Side-chain swaps in a minibinder against Sentrin-specific protease 1

The target is Sentrin-specific protease 1 from Melanaphis sacchari, possibly a single domain of it: MDLDDEQYDFTVDNSHLYLNDEVINKYMDLITERSPDTVYAFNTFFYLALSDKGYSHVCRWTKKIDIFSKKKLFIPVHIEDENHWCLIYVDFVHKFIKYYDSLRGRNFKCLKLILKYLMMEHVDKKGKDFHPSGWLLMNVKNCPQQLNHWDCGVFVCMFAEYLSRDAPLNFSQKHMNRFRRQIEFEIKKKKLRKSVSET

The starting minibinder is: MDLSDKIAERLRKAADSSSEDLDDVLEEIAEIIREELSEYLGDGEGTFTLEYERYDPSTGEYKRKTFEFPVMSDKKDQEKVKEILQ

Predicted complex (target, then binder):
Amino acid sequence: MDLDDEQYDFTVDNSHLYLNDEVINKYMDLITERSPDTVYAFNTFFYLALSDKGYSHVCRWTKKIDIFSKKKLFIPVHIEDENHWCLIYVDFVHKFIKYYDSLRGRNFKCLKLILKYLMMEHVDKKGKDFHPSGWLLMNVKNCPQQLNHWDCGVFVCMFAEYLSRDAPLNFSQKHMNRFRRQIEFEIKKKKLRKSVSET
Amino acid sequence: MDLSDKIAERLRKAADSSSEDLDDVLEEIAEIIREELSEYLGDGEGTFTLEYERYDPSTGEYKRKTFEFPVMSDKKDQEKVKEILQ
């Protein structure tokens, strides 16, 4: 069935179209597995645990991973009040922490929390100070925007997948149905379609 | 060098110099962005907005800069600006 006519009909319940955290988690795992030496994508529970319980509750989650050896980190963020998914991207090469919201939101609170997390993790795991003055925190308000209420999880998955391979975010709402099928297929195959060149 | 490299290089220079004013550094970053986008700036109806913050160790606070600019109405130019800023 073609779903084009349902995109703007607010009388139809579309809650079943919302990607759940299990799908997002599986997709984040595939992104990490494609580029394990340079990319680490956190699961959907990390940010909430950090923001609600603090560093002491997440410090063991990275016991077997040196996040500072990576070039890129991806952190899904669920905004509970809005039932909305966003993405934080940590770029170690350029020292940026960026916030991507397909509903054009801004969130310096999240960005500051992640910078503080990096400071605490670095002291805890490396025994050395982490100097925050070289970092820039940015809201990427002009990223691709959703035109419905349920595709934010698809946007987050594709933001992370594209950014992890330095691809331009040249997609829009019209691609989301195709991306849903792509995500489902890639999860089933346990392999992302796109490959990544070593840089 | 792409835009991210130019910004990162300027930030590295600021980190190496303890005497630079953070407000001046943030203004210079805005100028780097303006220069990179110069051929796409115009009198279009839409504006693009960048918001960024940097930690100021001298005060323990963050300093914020908002850079707004109008882009040309041409869809190709607008898409190129989005690509540059992502």

Every structure and binding effect described here is computed, and none is measured.

1. The starting design is the first baseline, and its R64 rests on target F108, close to the like charges of target R106 and K112. Is the R64E variant predicted to be a stronger binder? No, a far weaker one. It has no reliable bound pose, so contacts cannot explain why a seemingly complementary negative charge fares so badly.

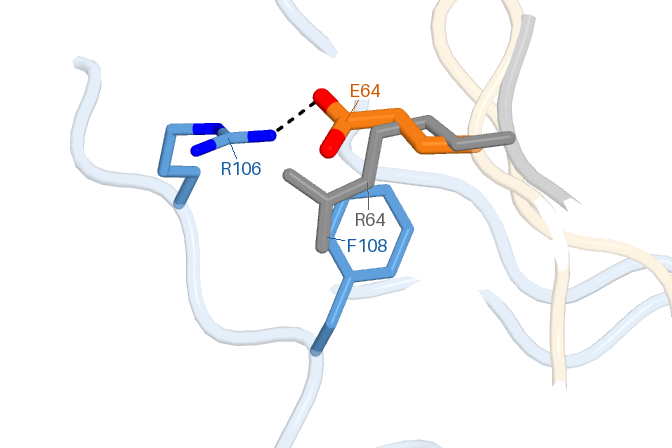
R64E beside target R106 and F108, with the old side chain gray, the new one orange and the target's residues blue. Each close-up shows one of several predicted models, with close polar atoms joined by dashes; the text goes by what most predictions agree on, which may be fewer bonds.

2. In the binder's first helix, A8 touches target H94 and L11 touches target L136. Would trading the baseline for A8F+L11M improve our hit? No, the prediction is a setback. M11 keeps its partner and F8 reaches target H94, F96 and K98, but binder S4 and D5 lose their contacts, while binder R12 meets target H94 and the like-charged K95. The bulky ring may displace the helix, though neither swap is tested alone.

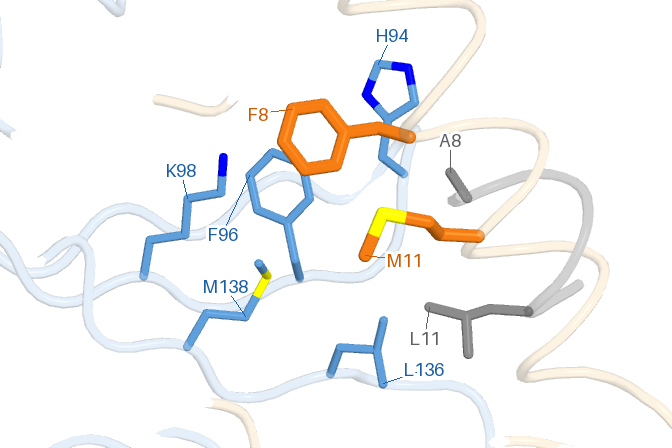
A8F+L11M near target H94, F96, K98 and L136, with the old binder laid onto the new pose.

3. Binder F48, in the first strand, lies against target N142, and binder E83, in the third helix, against target P168. How would F48E+E83Q change engagement with the target? It greatly weakens predicted engagement. The binder cannot be placed with confidence, and either swap could be responsible.

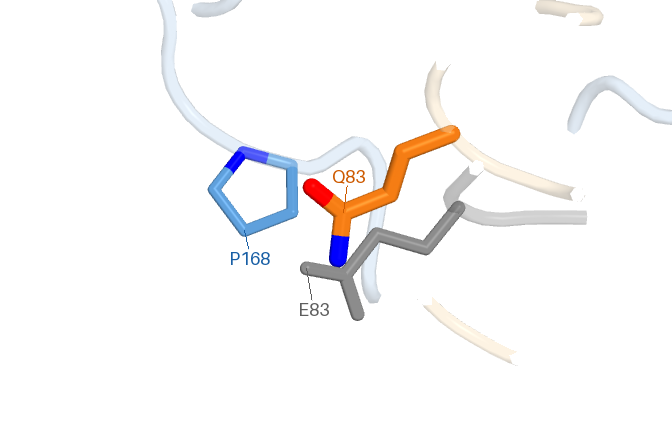
E83Q beside target P168.

4. D5, in the binder's first helix, hydrogen-bonds to target H94. Does D5F give better affinity than the baseline has? No, far poorer computed affinity. No dependable complex emerges, perhaps because a phenyl ring cannot replace the carboxylate's hydrogen bond.

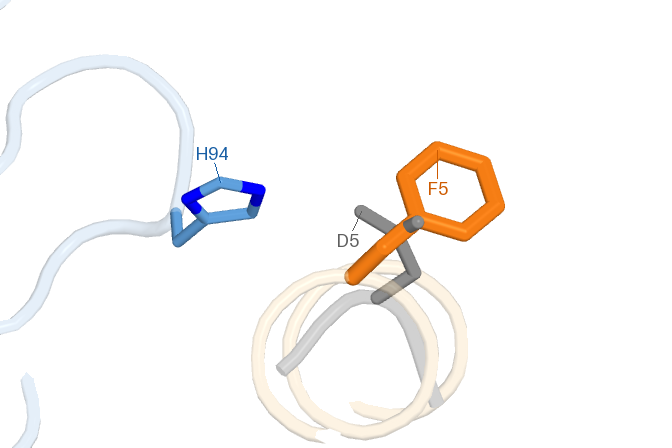
D5F beside target H94.

5. E51, in the binder's first strand, forms a salt bridge with target R106, touches target F108 and pairs backbones with target N139. Binder D21, in a loop, and I32, in the second helix, make no lasting target contact. Is D21N+I32M+E51D likely to make the binder stickier? No, it is predicted to be much less sticky. With no trustworthy pose, the cause stays open.

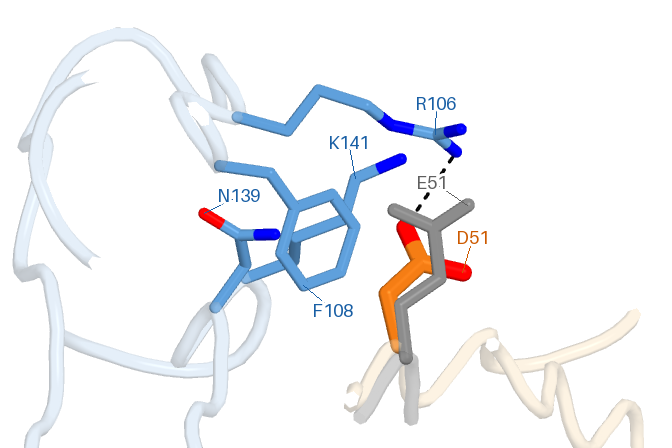
E51D among target R106, F108, N139 and K141.

6. Binder Y52 lies on target L136 and M138, next in the strand to E51 and its bridge to target R106, while binder I32 has no steady target partner. Does I32M+E51D+Y52F make this a better binder? Yes, the prediction says it does, and all three swaps enter the baseline. D51 keeps the bridge and backbone pairing, adding packing and a hydrogen bond with target N139. F52 keeps the tyrosine's partners, and M32 stays off the interface. Binder A15, T49 and E53 gain packing against target S133, K141 and K112, respectively. The shorter acid and less polar ring may seat the strand more snugly, but this round cannot divide the credit.

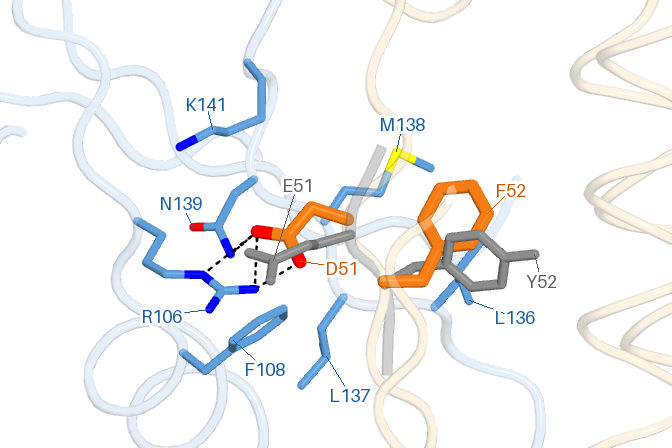
E51D+Y52F with target R106, F108, L136, M138 and N139.

7. Binder L11 touches target L136, while binder E53, in the first strand, contacts target F108, forms a salt bridge with target K112 and pairs backbones with target L137. Is the L11I+E53Q variant a stronger binder? No, it is modelled as far weaker. I11 shifts to target G134. Q53 keeps the packing and backbone pairing but loses the salt bridge, and binder D51 loses its added hydrogen bond. Removing the charge is a plausible cause, and new contacts at binder Q86 do not compensate.

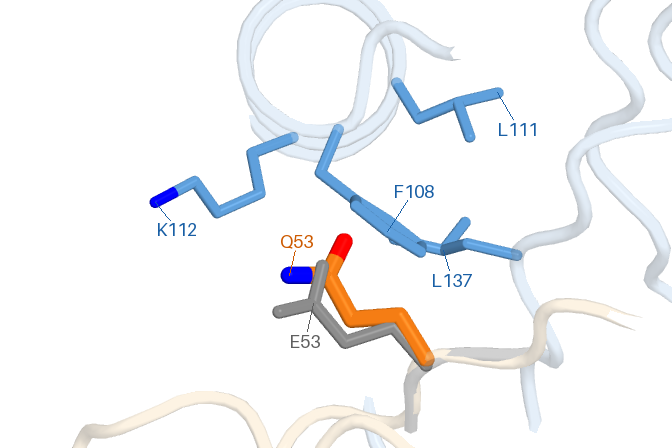
E53Q among target F108, L111, K112 and L137.

8. The binder's loop residue P57 sits against target S133, and its second-strand T66 hydrogen-bonds to target R106. Would replacing the baseline with P57H+T66Q improve our hit? No, a large setback is predicted. The binding pose becomes uncertain. Losing proline's rigidity or threonine's short-reach hydrogen bond could each matter.

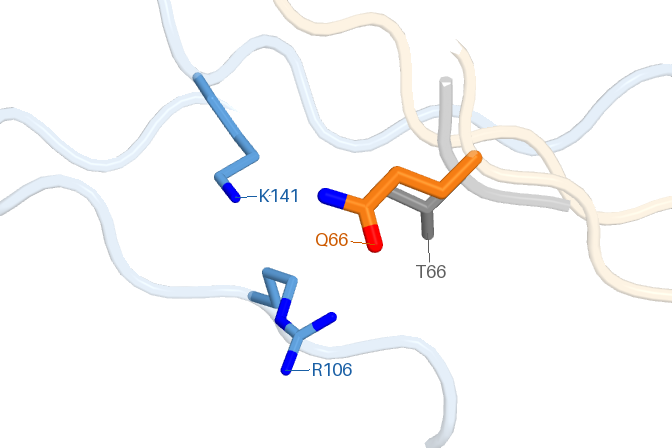
T66Q near target R106 and K141.

9. In the binder's loops, D2 only grazes target H94, and D21 has no regular target contact. How would D2S+D21N change engagement? It strengthens computed engagement, and both swaps join the baseline. S2 still just brushes H94 and N21 finds no steady partner, so the contacts do not explain the gain from removing these negative charges. Every swap from round 5 is now in the baseline, which suggests that their effects depend on the surrounding sequence.

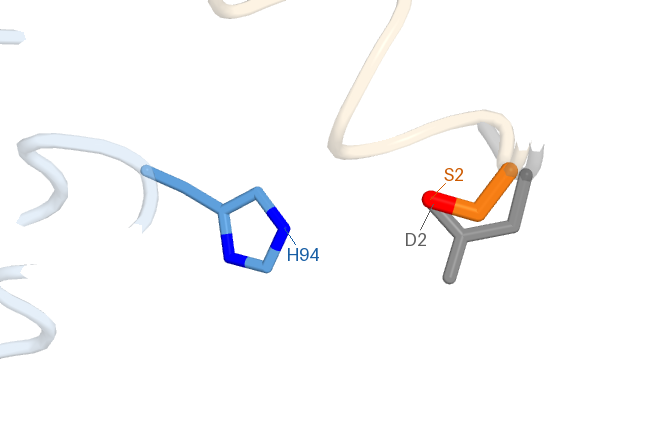
D2S near target H94.

10. P70, in the binder's second strand, has no consistent contact with the target. Does P70T give better affinity than the baseline has? No, predicted affinity is far poorer. No convincing pose remains, possibly because proline's constrained backbone helps hold the binder in shape.

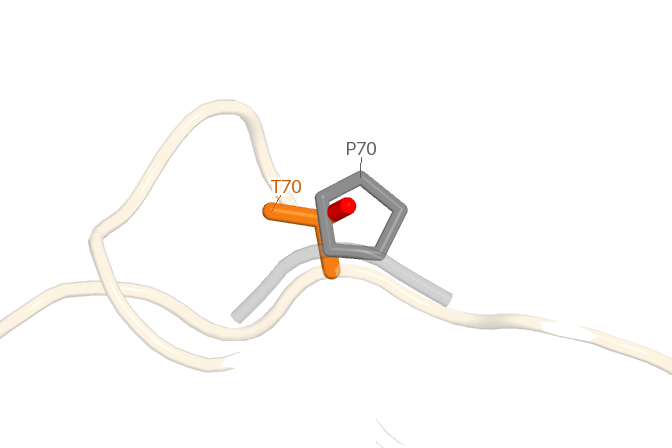
P70T, with no target residue close enough to draw.

11. F48, in the binder's first strand, leans on target N142. Is F48I likely to make the binder stickier? Yes, it is expected to be stickier, and it becomes the baseline. I48 still touches N142. At the binder's tail, the Q86 backbone regains a hydrogen bond to target Y100, while the L85 backbone loses one to target K98. Isoleucine may help because it favors strands and keeps the position hydrophobic, unlike the glutamate in round 3.

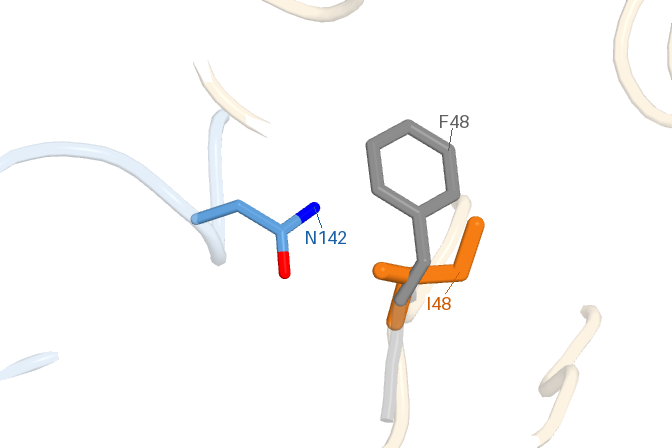
F48I beside target N142.

12. Binder D5 still hydrogen-bonds to target H94 from the first helix. Does D5Y make this a better binder? No, a far worse one by prediction. As with phenylalanine, no credible pose is found. Tyrosine's hydroxyl offers no rescue, suggesting that this spot needs aspartate's small size, its charge or both.

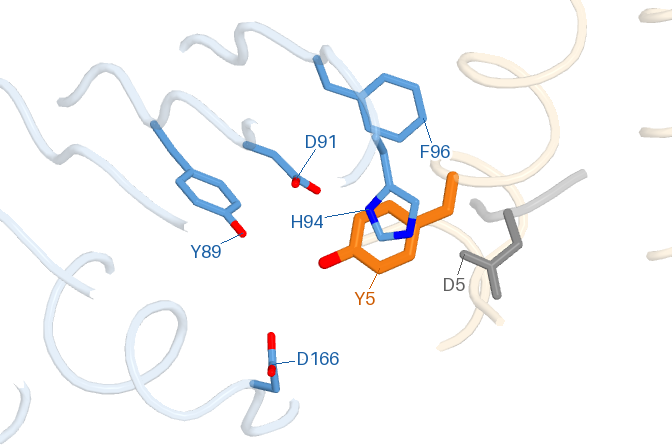
D5Y near target Y89, D91, H94, F96 and D166, with the variant laid onto the earlier design's pose.

13. In the same binder helix, S4 touches target H94 and F96, and I7 also rests on F96. Is the S4T+I7S variant a stronger binder? No, it is computed to be much weaker. Its placement on the target is unresolved. Serine at position 7 probably gives up hydrophobic contact with the target's ring, though threonine's extra methyl could also crowd position 4.

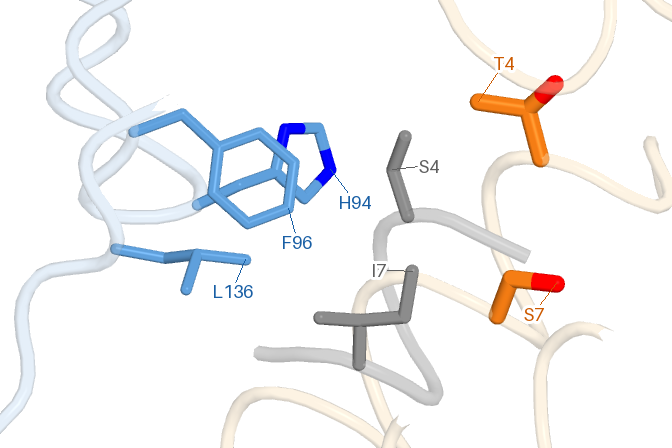
S4T+I7S near target H94, F96 and L136, with the variant laid onto the earlier design's pose.

14. Binder I7 and L11, a helical turn apart, meet target F96 and L136, respectively. Would exchanging the baseline for I7A+L11M improve our hit? No, the modelled result is a major setback. No well-defined complex appears. Alanine may be too short to reach F96, which would fit round 13, but L11M also features in the setback of round 2 and may share the blame.

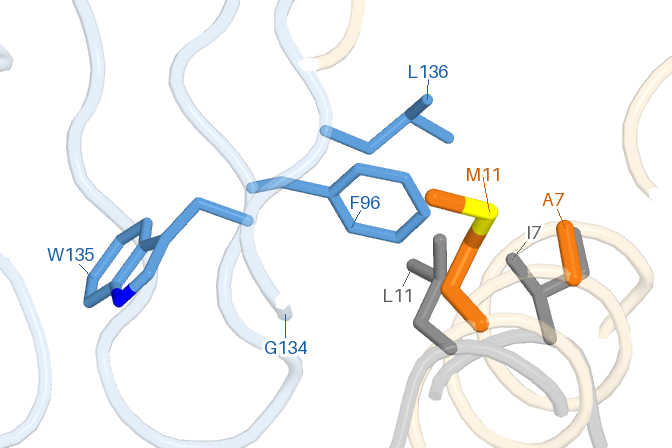
I7A+L11M with target F96, G134, W135 and L136.

15. R64, in the binder's second strand, lies on target F108 near the positive target residues R106 and K112. How would R64M change engagement? It sharply weakens predicted engagement. M64 still touches F108 and the like-charge pairing is gone, so the contacts leave the loss unexplained. Together with R64E, this suggests that arginine contributes something that outweighs the apparent repulsion.

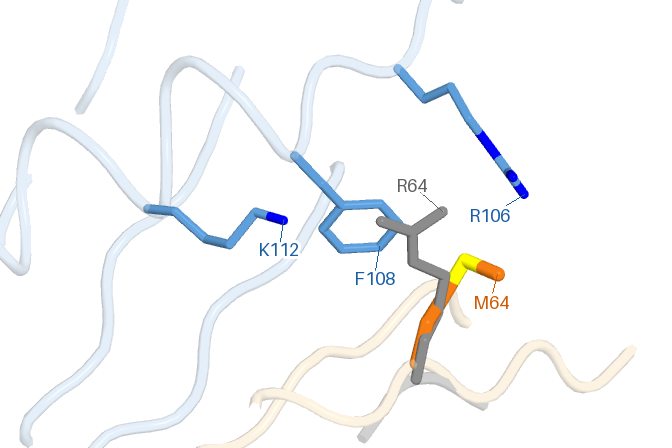
R64M among target R106, F108 and K112.

16. Binder D51 bridges to target R106, touches target F108 and bonds to target N139 beyond their backbone pairing. Does D51E give better affinity than the baseline has? No, modelled affinity is far poorer. E51 retains the salt bridge and backbone pairing but loses the extra bond and packing with N139. Binder T49 and T66 lose hydrogen bonds to target N142 and R106, respectively, and binder E53 no longer presses against target K112. This reversal isolates position 51, where one more methylene appears to disturb the fit of the surrounding strands.

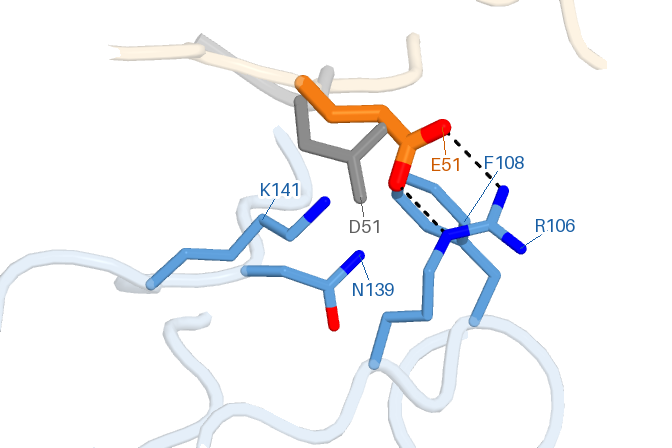
D51E among target R106, F108, N139 and K141.

17. In the binder's second strand, Y62 spreads across target K112, L115 and L137, and T66 hydrogen-bonds to target R106. Is Y62L+T66D likely to make the binder stickier? No, it is expected to be far less sticky. There is no reliable pose to inspect. Leucine may cover the patch less well than a ring does, and aspartate tends to suit strands poorly, even with an arginine nearby.

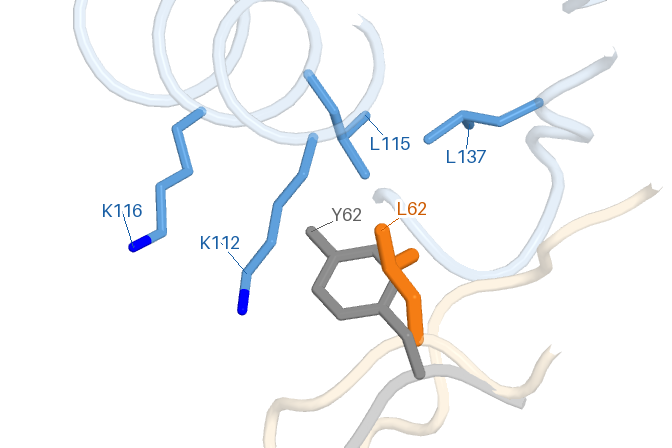
Y62L with target K112, L115, K116 and L137.

18. L11 reaches from the binder's first helix to target L136. Does L11V make this a better binder? No, it is predicted to be about the same, so the baseline keeps leucine. V11 touches target G134 instead. That this shift is tolerated hints that E53Q is the costlier swap in round 7, although valine and isoleucine need not behave alike.

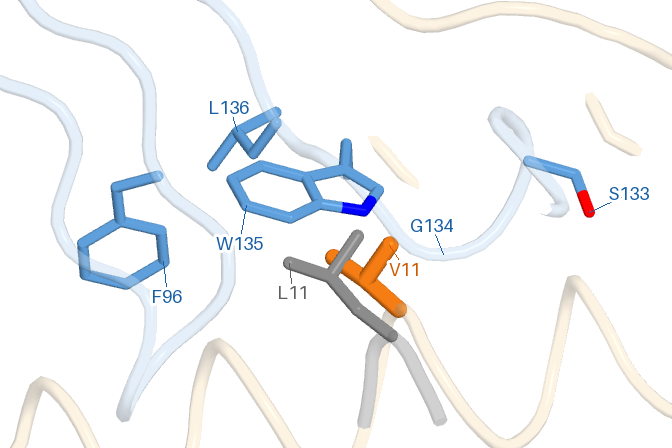
L11V near target F96, S133, G134, W135 and L136.

The best design comes from round 11, carries D2S+D21N+I32M+F48I+E51D+Y52F, and is predicted to bind far better than the start, with a confidently modelled interface: MSLSDKIAERLRKAADSSSENLDDVLEEIAEMIREELSEYLGDGEGTITLDFERYDPSTGEYKRKTFEFPVMSDKKDQEKVKEILQ

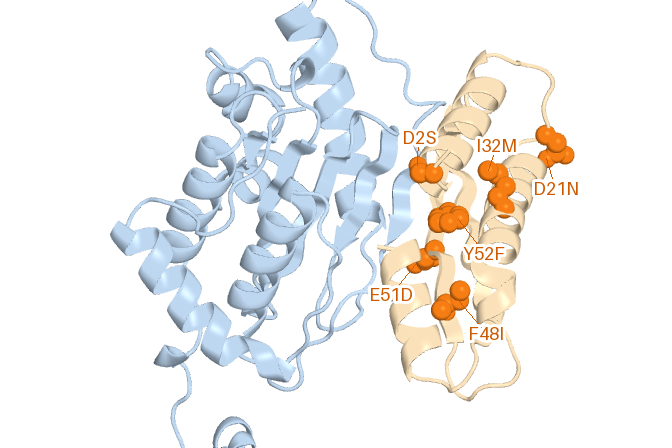
The whole final complex, with the target pale blue, the binder pale orange and the side chains that differ from the start as orange spheres.

What does this target want from a binder? The predictions favor a strand that pairs backbones with target L137 and N139 and offers acids to target R106 and K112. At binder position 51 they prefer the short aspartate, and at 53, less certainly, a retained glutamate. They favor isoleucine over phenylalanine at binder position 48. The best design also lays F52 on target L136 and M138 and Y62 across target K112, L115 and L137, with binder T66 bonding to target R106 and binder Q86 tucked against the target loop around P168.

Along the binder's first helix, the predictions favor aspartate at 5 facing target H94 and, on the evidence of combined swaps, small residues at 4 and 8 and a substantial hydrophobic one at 7 against target F96. Leucine or valine serves at binder position 11. They argue against aromatic rings at binder position 5, against trading binder R64 for glutamate or methionine to relieve an apparent charge clash, and against assuming that binder P70 is free to change because it lies off the interface.